The target is tubulin-specific chaperone A from Dictyosteliales, with the sequence: MVLDTKRSLKIKIDALKRLEKDYMLYKKEEQLQIENVERFKADETKDIYDVKKQIEILDENKTMIIDSVSRVTAFLVQFSEFLEEHKNEDDGSEIWKDSYDIIDQISTKFLGE

The starting design is a 68-residue minibinder: SESEVGLATRFVRKLVNALPSFTPKERKKMQKTLMESIAYLQKFAKKMGKDGASDLAQLAEVKGRVYQ

Folding the sequences together gives this model.
Amino acid sequence: MVLDTKRSLKIKIDALKRLEKDYMLYKKEEQLQIENVERFKADETKDIYDVKKQIEILDENKTMIIDSVSRVTAFLVQFSEFLEEHKNEDDGSEIWKDSYDIIDQISTKFLGE
Amino acid sequence: SESEVGLATRFVRKLVNALPSFTPKERKKMQKTLMESIAYLQKFAKKMGKDGASDLAQLAEVKGRVYQ
Repeated sequence: MVLDTKRSLKIKIDALKRLEKDYMLYKKEEQLQIENVERFKADETKDIYDVKKQIEILDENKTMIIDSVSRVTAFLVQFSEFLEEHKNEDDGSEIWKDSYDIIDQISTKFLGE
Repeated sequence: SESEVGLATRFVRKLVNALPSFTPKERKKMQKTLMESIAYLQKFAKKMGKDGASDLAQLAEVKGRVYQ
């Protein structure tokens, strides 16, 4: 039914927004940890082992970024598939416009890097 | 205007191009997701007929590079 499709669109929009927010959070954390590694390198009270531990934290953060990109990619593709599958139910309502808009915005953001 | 499938195809292509910059552990996970995404996109691009032909060509090219 059309109403069930619109409920699914809302759920998928919210899920995609959350996945993008996670990615942006990890990117912010990456920048802060890059600065933290440099701060440890300049700190006379830190030895080489202290610095290596901060670099390991940065490496794990980069792993989380790649994981978040992987999740956005998988969800984006599945959401695009859902939209094409249900295209005949598009009544021009705001939820349909929002669905196309969020996919375009996220695709453009990641392609523009 | 570019279709949602077309945008997703370009997104996948960019990720395949970036694979050499990933760690081996995360590359393996990303490659699995990329192959699944390519298969989903190929299915839809085929349903689009001639409108999906460009996407099919791009998807075939990037599929060949996932495990290079």

All structures and outcomes described here are computational predictions, and none has been tested experimentally.

The first mutant carries p.Glu26Ala in helix 2 of the binder, where the glutamate rests against target Ile66. It ranks lower than the parent sequence. The model cannot place this mutant reliably, so its contacts are unknown, but alanine is probably too short to cover Ile66.

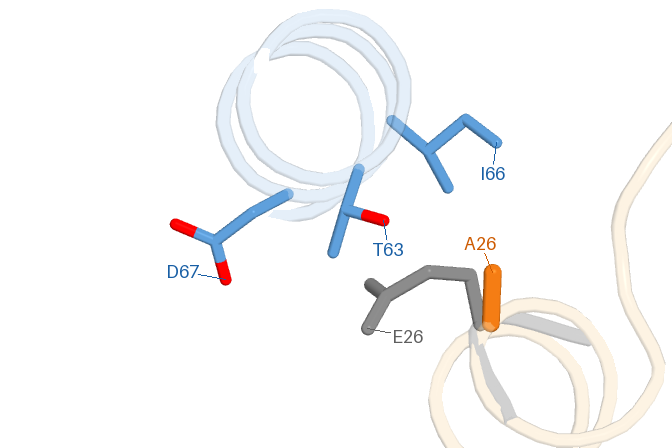
Close-up of p.Glu26Ala overlaid on the parent pose, with the old side chain in gray, the new one in orange, and target Thr63, Ile66 and Asp67 in blue. Here and below, any dashes link polar atoms that lie close in one sampled model; the discussion ignores those that don't recur across predictions.

The mutation p.Glu26Met replaces the same glutamate beside target Ile66 with a long, nonpolar side chain. Predicted affinity falls, and no dependable binding geometry emerges. Since neither alanine nor methionine substitutes for glutamate, its carboxylate may matter as well as its length.

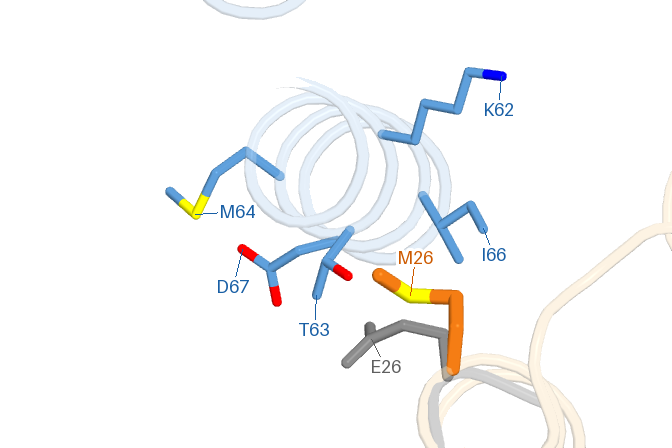
The p.Glu26Met mutant on the parent pose, near target Lys62, Thr63, Ile66 and Asp67.

Binder Phe22, in the loop between helices 1 and 2, also lies against target Ile66. With p.Phe22Val, the modelled interaction gets weaker. The pose is uncertain, although a short, branched valine plausibly cannot reach from the loop to the surface that the ring covers.

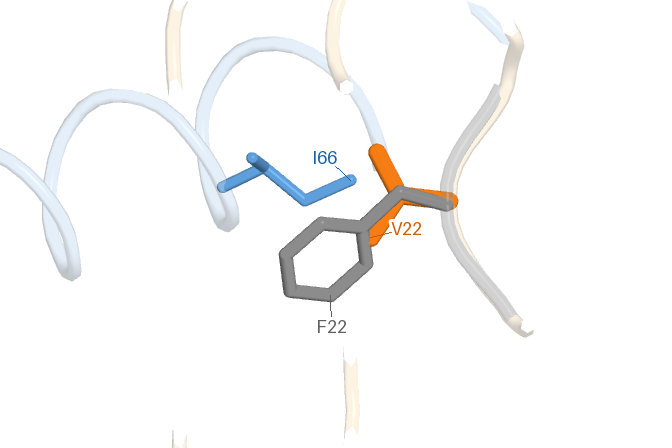
The p.Phe22Val mutant on the parent pose, beside target Ile66.

In binder helix 1, p.Phe11Tyr adds a hydroxyl to a ring that sits among target Thr73, Leu76 and Phe110. This mutant ranks below the parent sequence and has no reliable placement. The largely nonpolar site may lack room for the hydroxyl, or a partner to compensate for burying it.

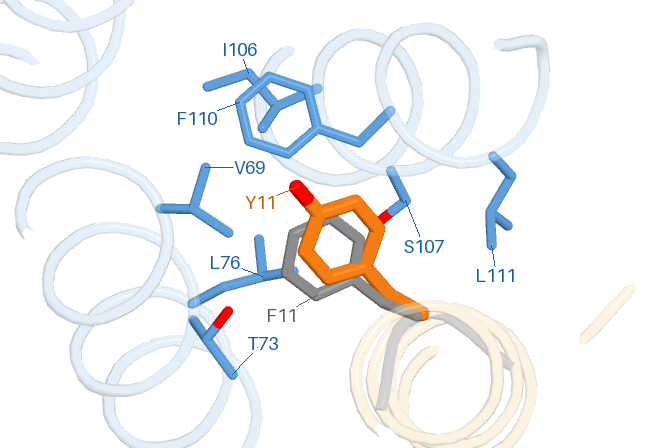
Overlay of p.Phe11Tyr on the parent pose, among target residues including Thr73, Leu76, Phe110 and Leu111.

The mutation p.Ser37Thr adds a methyl group to a helix 2 serine that contacts target Val77. Predicted affinity drops. With no trustworthy pose, contacts cannot explain the result, though a branched side chain could crowd a close approach between helices.

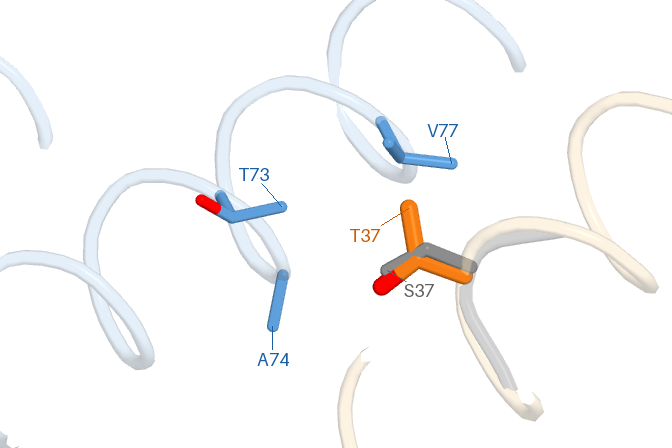
Overlay of p.Ser37Thr on the parent pose, with target Thr73, Ala74 and Val77.

Binder Ala8 in helix 1 only grazes target Val77 and Ser80, and p.Ala8Phe puts a large ring there. The result is a weaker modelled interaction, without a well-defined complex. The space around the alanine is probably too small for phenylalanine, as sparse contact need not imply a cavity.

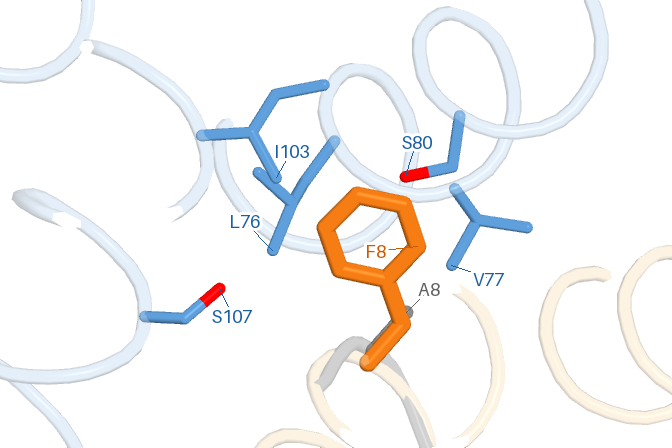
The p.Ala8Phe mutant on the parent pose, with target Leu76, Val77, Ser80, Ile103 and Ser107.

Further along helix 1, p.Lys14Val shortens a side chain that leans on target Leu111. The mutant ranks lower, and its position on the target is unresolved. Lysine's methylene groups offer nonpolar contact at a distance, which valine presumably cannot match despite being hydrophobic.

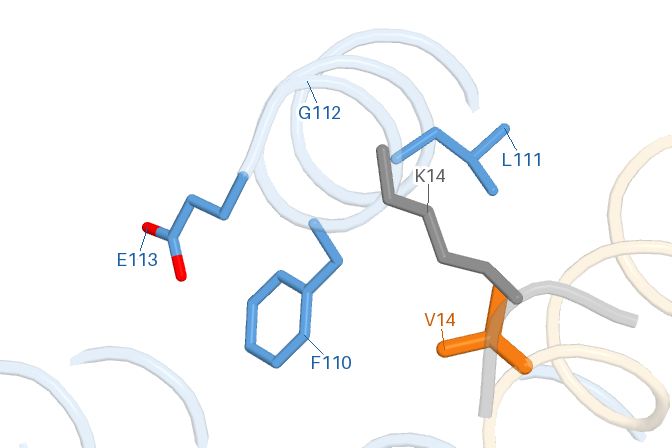
Close-up of p.Lys14Val with target Phe110, Leu111, Gly112 and Glu113.

The mutation p.Met30Tyr alters a helix 2 residue nestled against target Ile66, Val69 and Ser70. Predicted affinity falls, so the starting design remains the parent sequence. No new contacts can be assigned with confidence, but flexible methionine may follow this surface more closely than a rigid ring can.

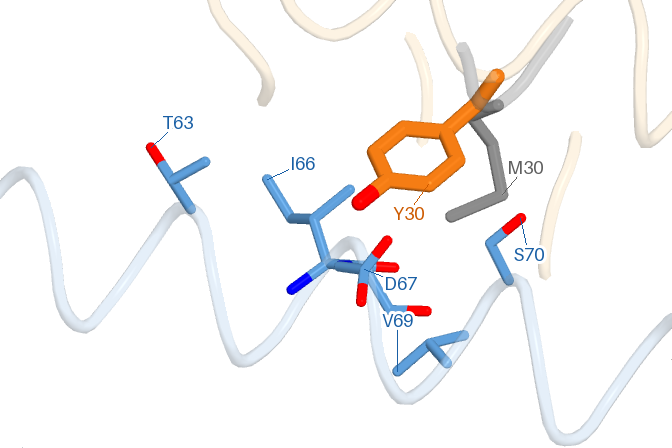
Overlay of p.Met30Tyr on the parent pose, near target Ile66, Val69 and Ser70.

With p.Phe11Leu, an aliphatic side chain replaces the helix 1 ring that contacts target Thr73, Leu76 and Phe110. The modelled interaction gets much stronger, and this mutant becomes the parent sequence. Leu11 touches target Thr73, Phe110 and Leu111, while binder Lys14 gains hydrogen bonds to the backbone of target Phe110 and Glu113. The smaller, still nonpolar residue probably lets helix 1 settle better against the target's C-terminal end. That apparently outweighs binder Glu4 coming close to the like-charged target Asp104, and binder Phe44 losing contact with target Glu85.

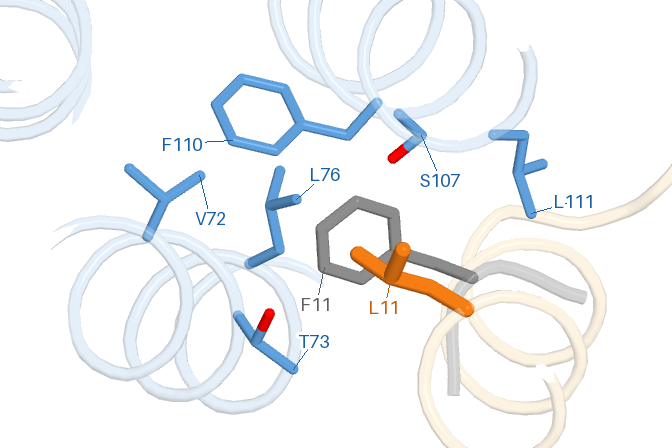
Close-up of p.Phe11Leu among target Thr73, Leu76, Ser107, Phe110 and Leu111.

The mutation p.Lys29Glu reverses a charge in helix 2. This lysine forms a salt bridge with target Asp67 in the starting design, but only brushes it in the current parent sequence. Predicted affinity is essentially unchanged, and the mutation is not kept. Glu29 makes no persistent contact with the target, suggesting that the position contributes little in this background.

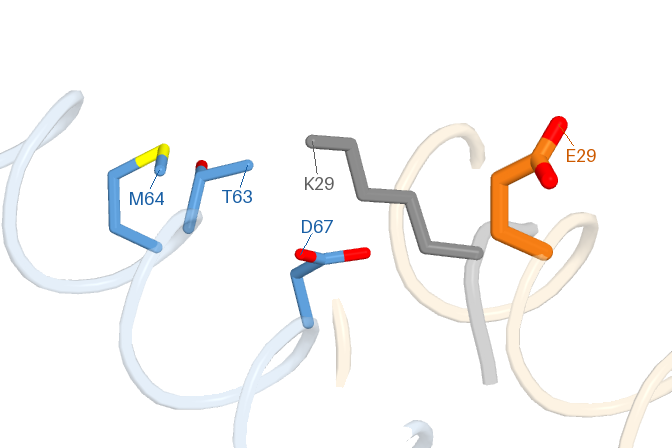
Close-up of p.Lys29Glu with target Thr63, Met64 and Asp67.

Binder Leu11, which meets target Thr73, Phe110 and Leu111, becomes small and polar in p.Leu11Ser. The mutant ranks far lower than the parent sequence and cannot be placed with confidence. Serine would likely leave the hydrophobic site mostly unfilled.

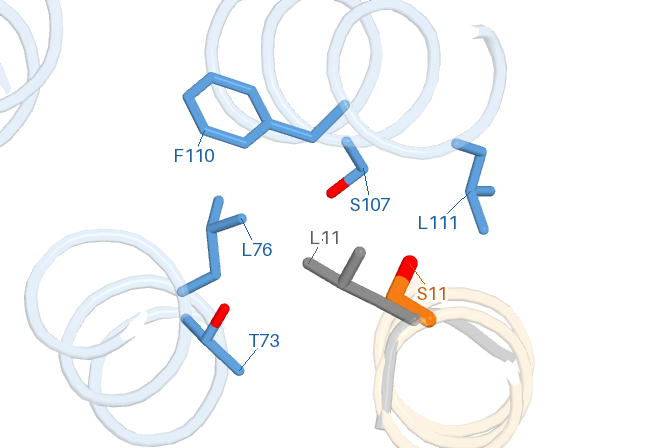
The p.Leu11Ser mutant on the parent pose, near target Thr73, Phe110 and Leu111.

The mutation p.Leu11Asn presents the same target residues with an amide of roughly leucine's size. Predicted affinity falls steeply, again without a reliable pose. Similar shape is evidently not enough, and the substitutions at binder position 11 together suggest a site that prefers a medium-sized, nonpolar side chain.

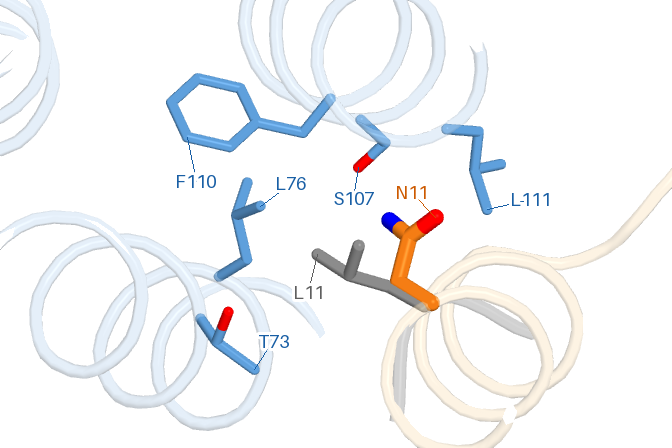
Overlay of p.Leu11Asn on the parent pose, near target Thr73, Phe110 and Leu111.

In helix 1, p.Leu7Arg introduces a positive charge where leucine lies across target Asp104 and Ser107. The modelled interaction becomes much weaker. Yet Arg7 retains these contacts and adds a salt bridge to Asp104, and binder Glu4 no longer sits close to that aspartate. The contacts therefore do not explain the loss. One possibility is that desolvating and ordering the arginine costs more than the ion pair returns.

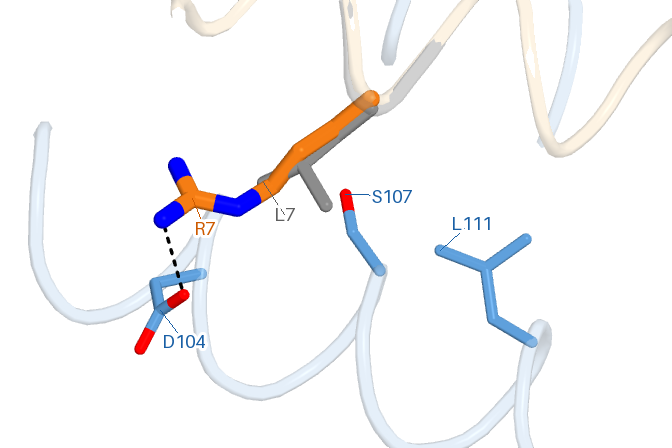
Close-up of p.Leu7Arg with target Asp104, Ser107 and Leu111.

Binder Tyr40 in helix 2 rests on target Val77 and Glu81, and p.Tyr40Ile exchanges its ring for a branched aliphatic group. Predicted affinity rises sharply, and the mutation joins p.Phe11Leu in the parent sequence. Ile40 touches the same target residues, while binder Glu26, near the other end of the helix, gains a hydrogen bond to target Thr63. A compact hydrophobic residue may fit Val77 better and so improve the seating of the whole helix.

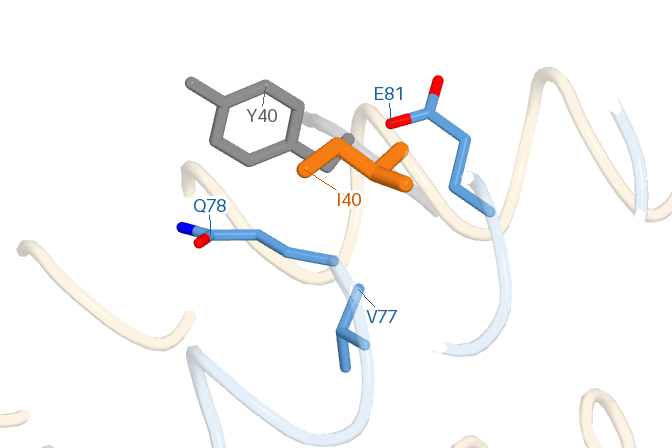
Close-up of p.Tyr40Ile with target Val77, Gln78 and Glu81.

One helical turn along, p.Phe44Thr removes a ring that lies against target Ser80, Glu81 and Glu84. This mutant ranks higher and is carried forward as the parent sequence. Thr44 contacts only Glu84. Elsewhere, binder Glu4 gains a backbone hydrogen bond to target Ser80 and contact with Asp104, and binder Ala8 closes on target Val77, while binder Thr33 loses contact with target Ala74. Removing bulk from this polar patch probably lets the start of helix 1 move nearer to the target.

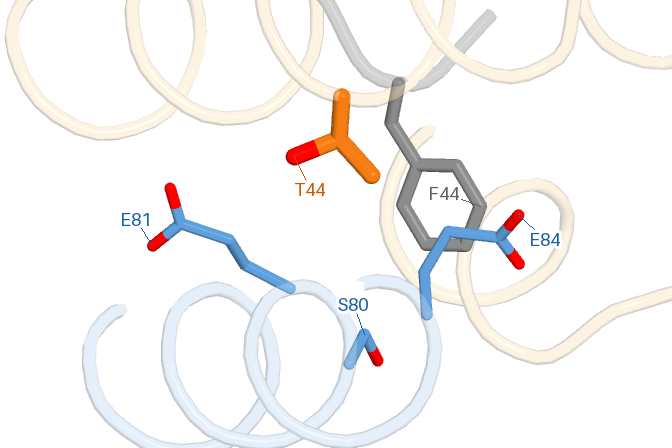
Close-up of p.Phe44Thr with target Ser80, Glu81 and Glu84.

The mutation p.Thr44Arg places a long, cationic side chain where threonine touches target Glu84. The modelled interaction gets far weaker, and threonine is retained. Arg44 hydrogen-bonds to the side chain and backbone of target Ser80 and lies against Glu81 and Glu84, without forming a salt bridge. Meanwhile, binder Glu4 loses its hydrogen bond to Ser80 and its contact with target Asp104. Like phenylalanine, arginine may be bulky enough to hold helix 1 away, despite its complementary charge.

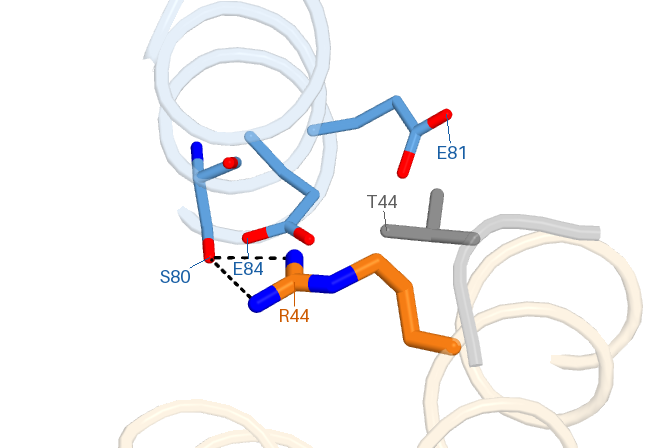
Close-up of p.Thr44Arg with target Ser80, Glu81 and Glu84.

The best design combines p.Phe11Leu, p.Tyr40Ile and p.Phe44Thr. It ranks far higher than the starting design, and its interface is predicted with confidence.

Its sequence is: SESEVGLATRLVRKLVNALPSFTPKERKKMQKTLMESIAILQKTAKKMGKDGASDLAQLAEVKGRVYQ

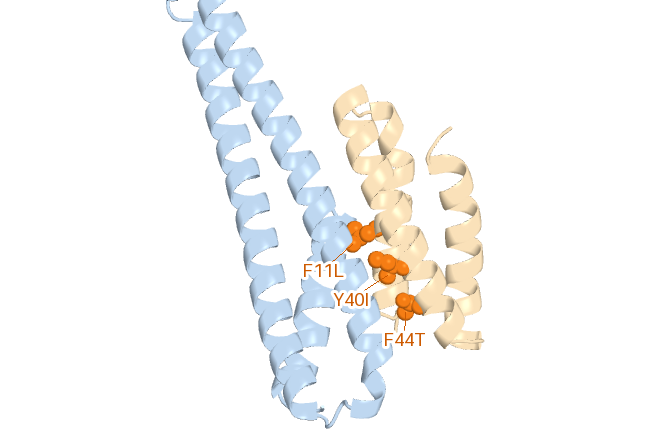
The whole final complex, with the target in pale blue, the binder in pale orange and the side chains that differ from the starting design as orange spheres.

For this target, the predictions favor two binder helices that lie close against it, with moderately sized hydrophobic side chains at the key sites. On helix 1, Leu11 meets target Ser107, Phe110 and Leu111, flanked by Leu7 on target Asp104 and Ser107 and by the unvaried Leu15 on target Val69 and Thr73. A small residue suits binder position 8, and the long Lys14 reaches the target's C-terminal backbone. On helix 2, Ser37, Ile40 and Leu41 gather around target Val77, with a small Thr44 beside target Glu84. At the other end of the interface, binder Phe22 and Glu26 cover target Ile66, Glu26 also hydrogen-bonds to target Thr63, and the flexible Met30 rests on target Ser70. Binder Lys29 pairs with target Asp67 in the final model, although reversing its charge has little effect in an earlier parent sequence.

The predictions disfavor aromatic rings at binder positions 8, 11, 30, 40 and 44, polar residues at 11, shorter side chains at 14, 22 and 26, methionine at 26 and threonine at 37. They also disfavor arginine at 7 or 44, even beside acidic target residues. Across these mutants, close steric fit appears to count for more than added charge pairing.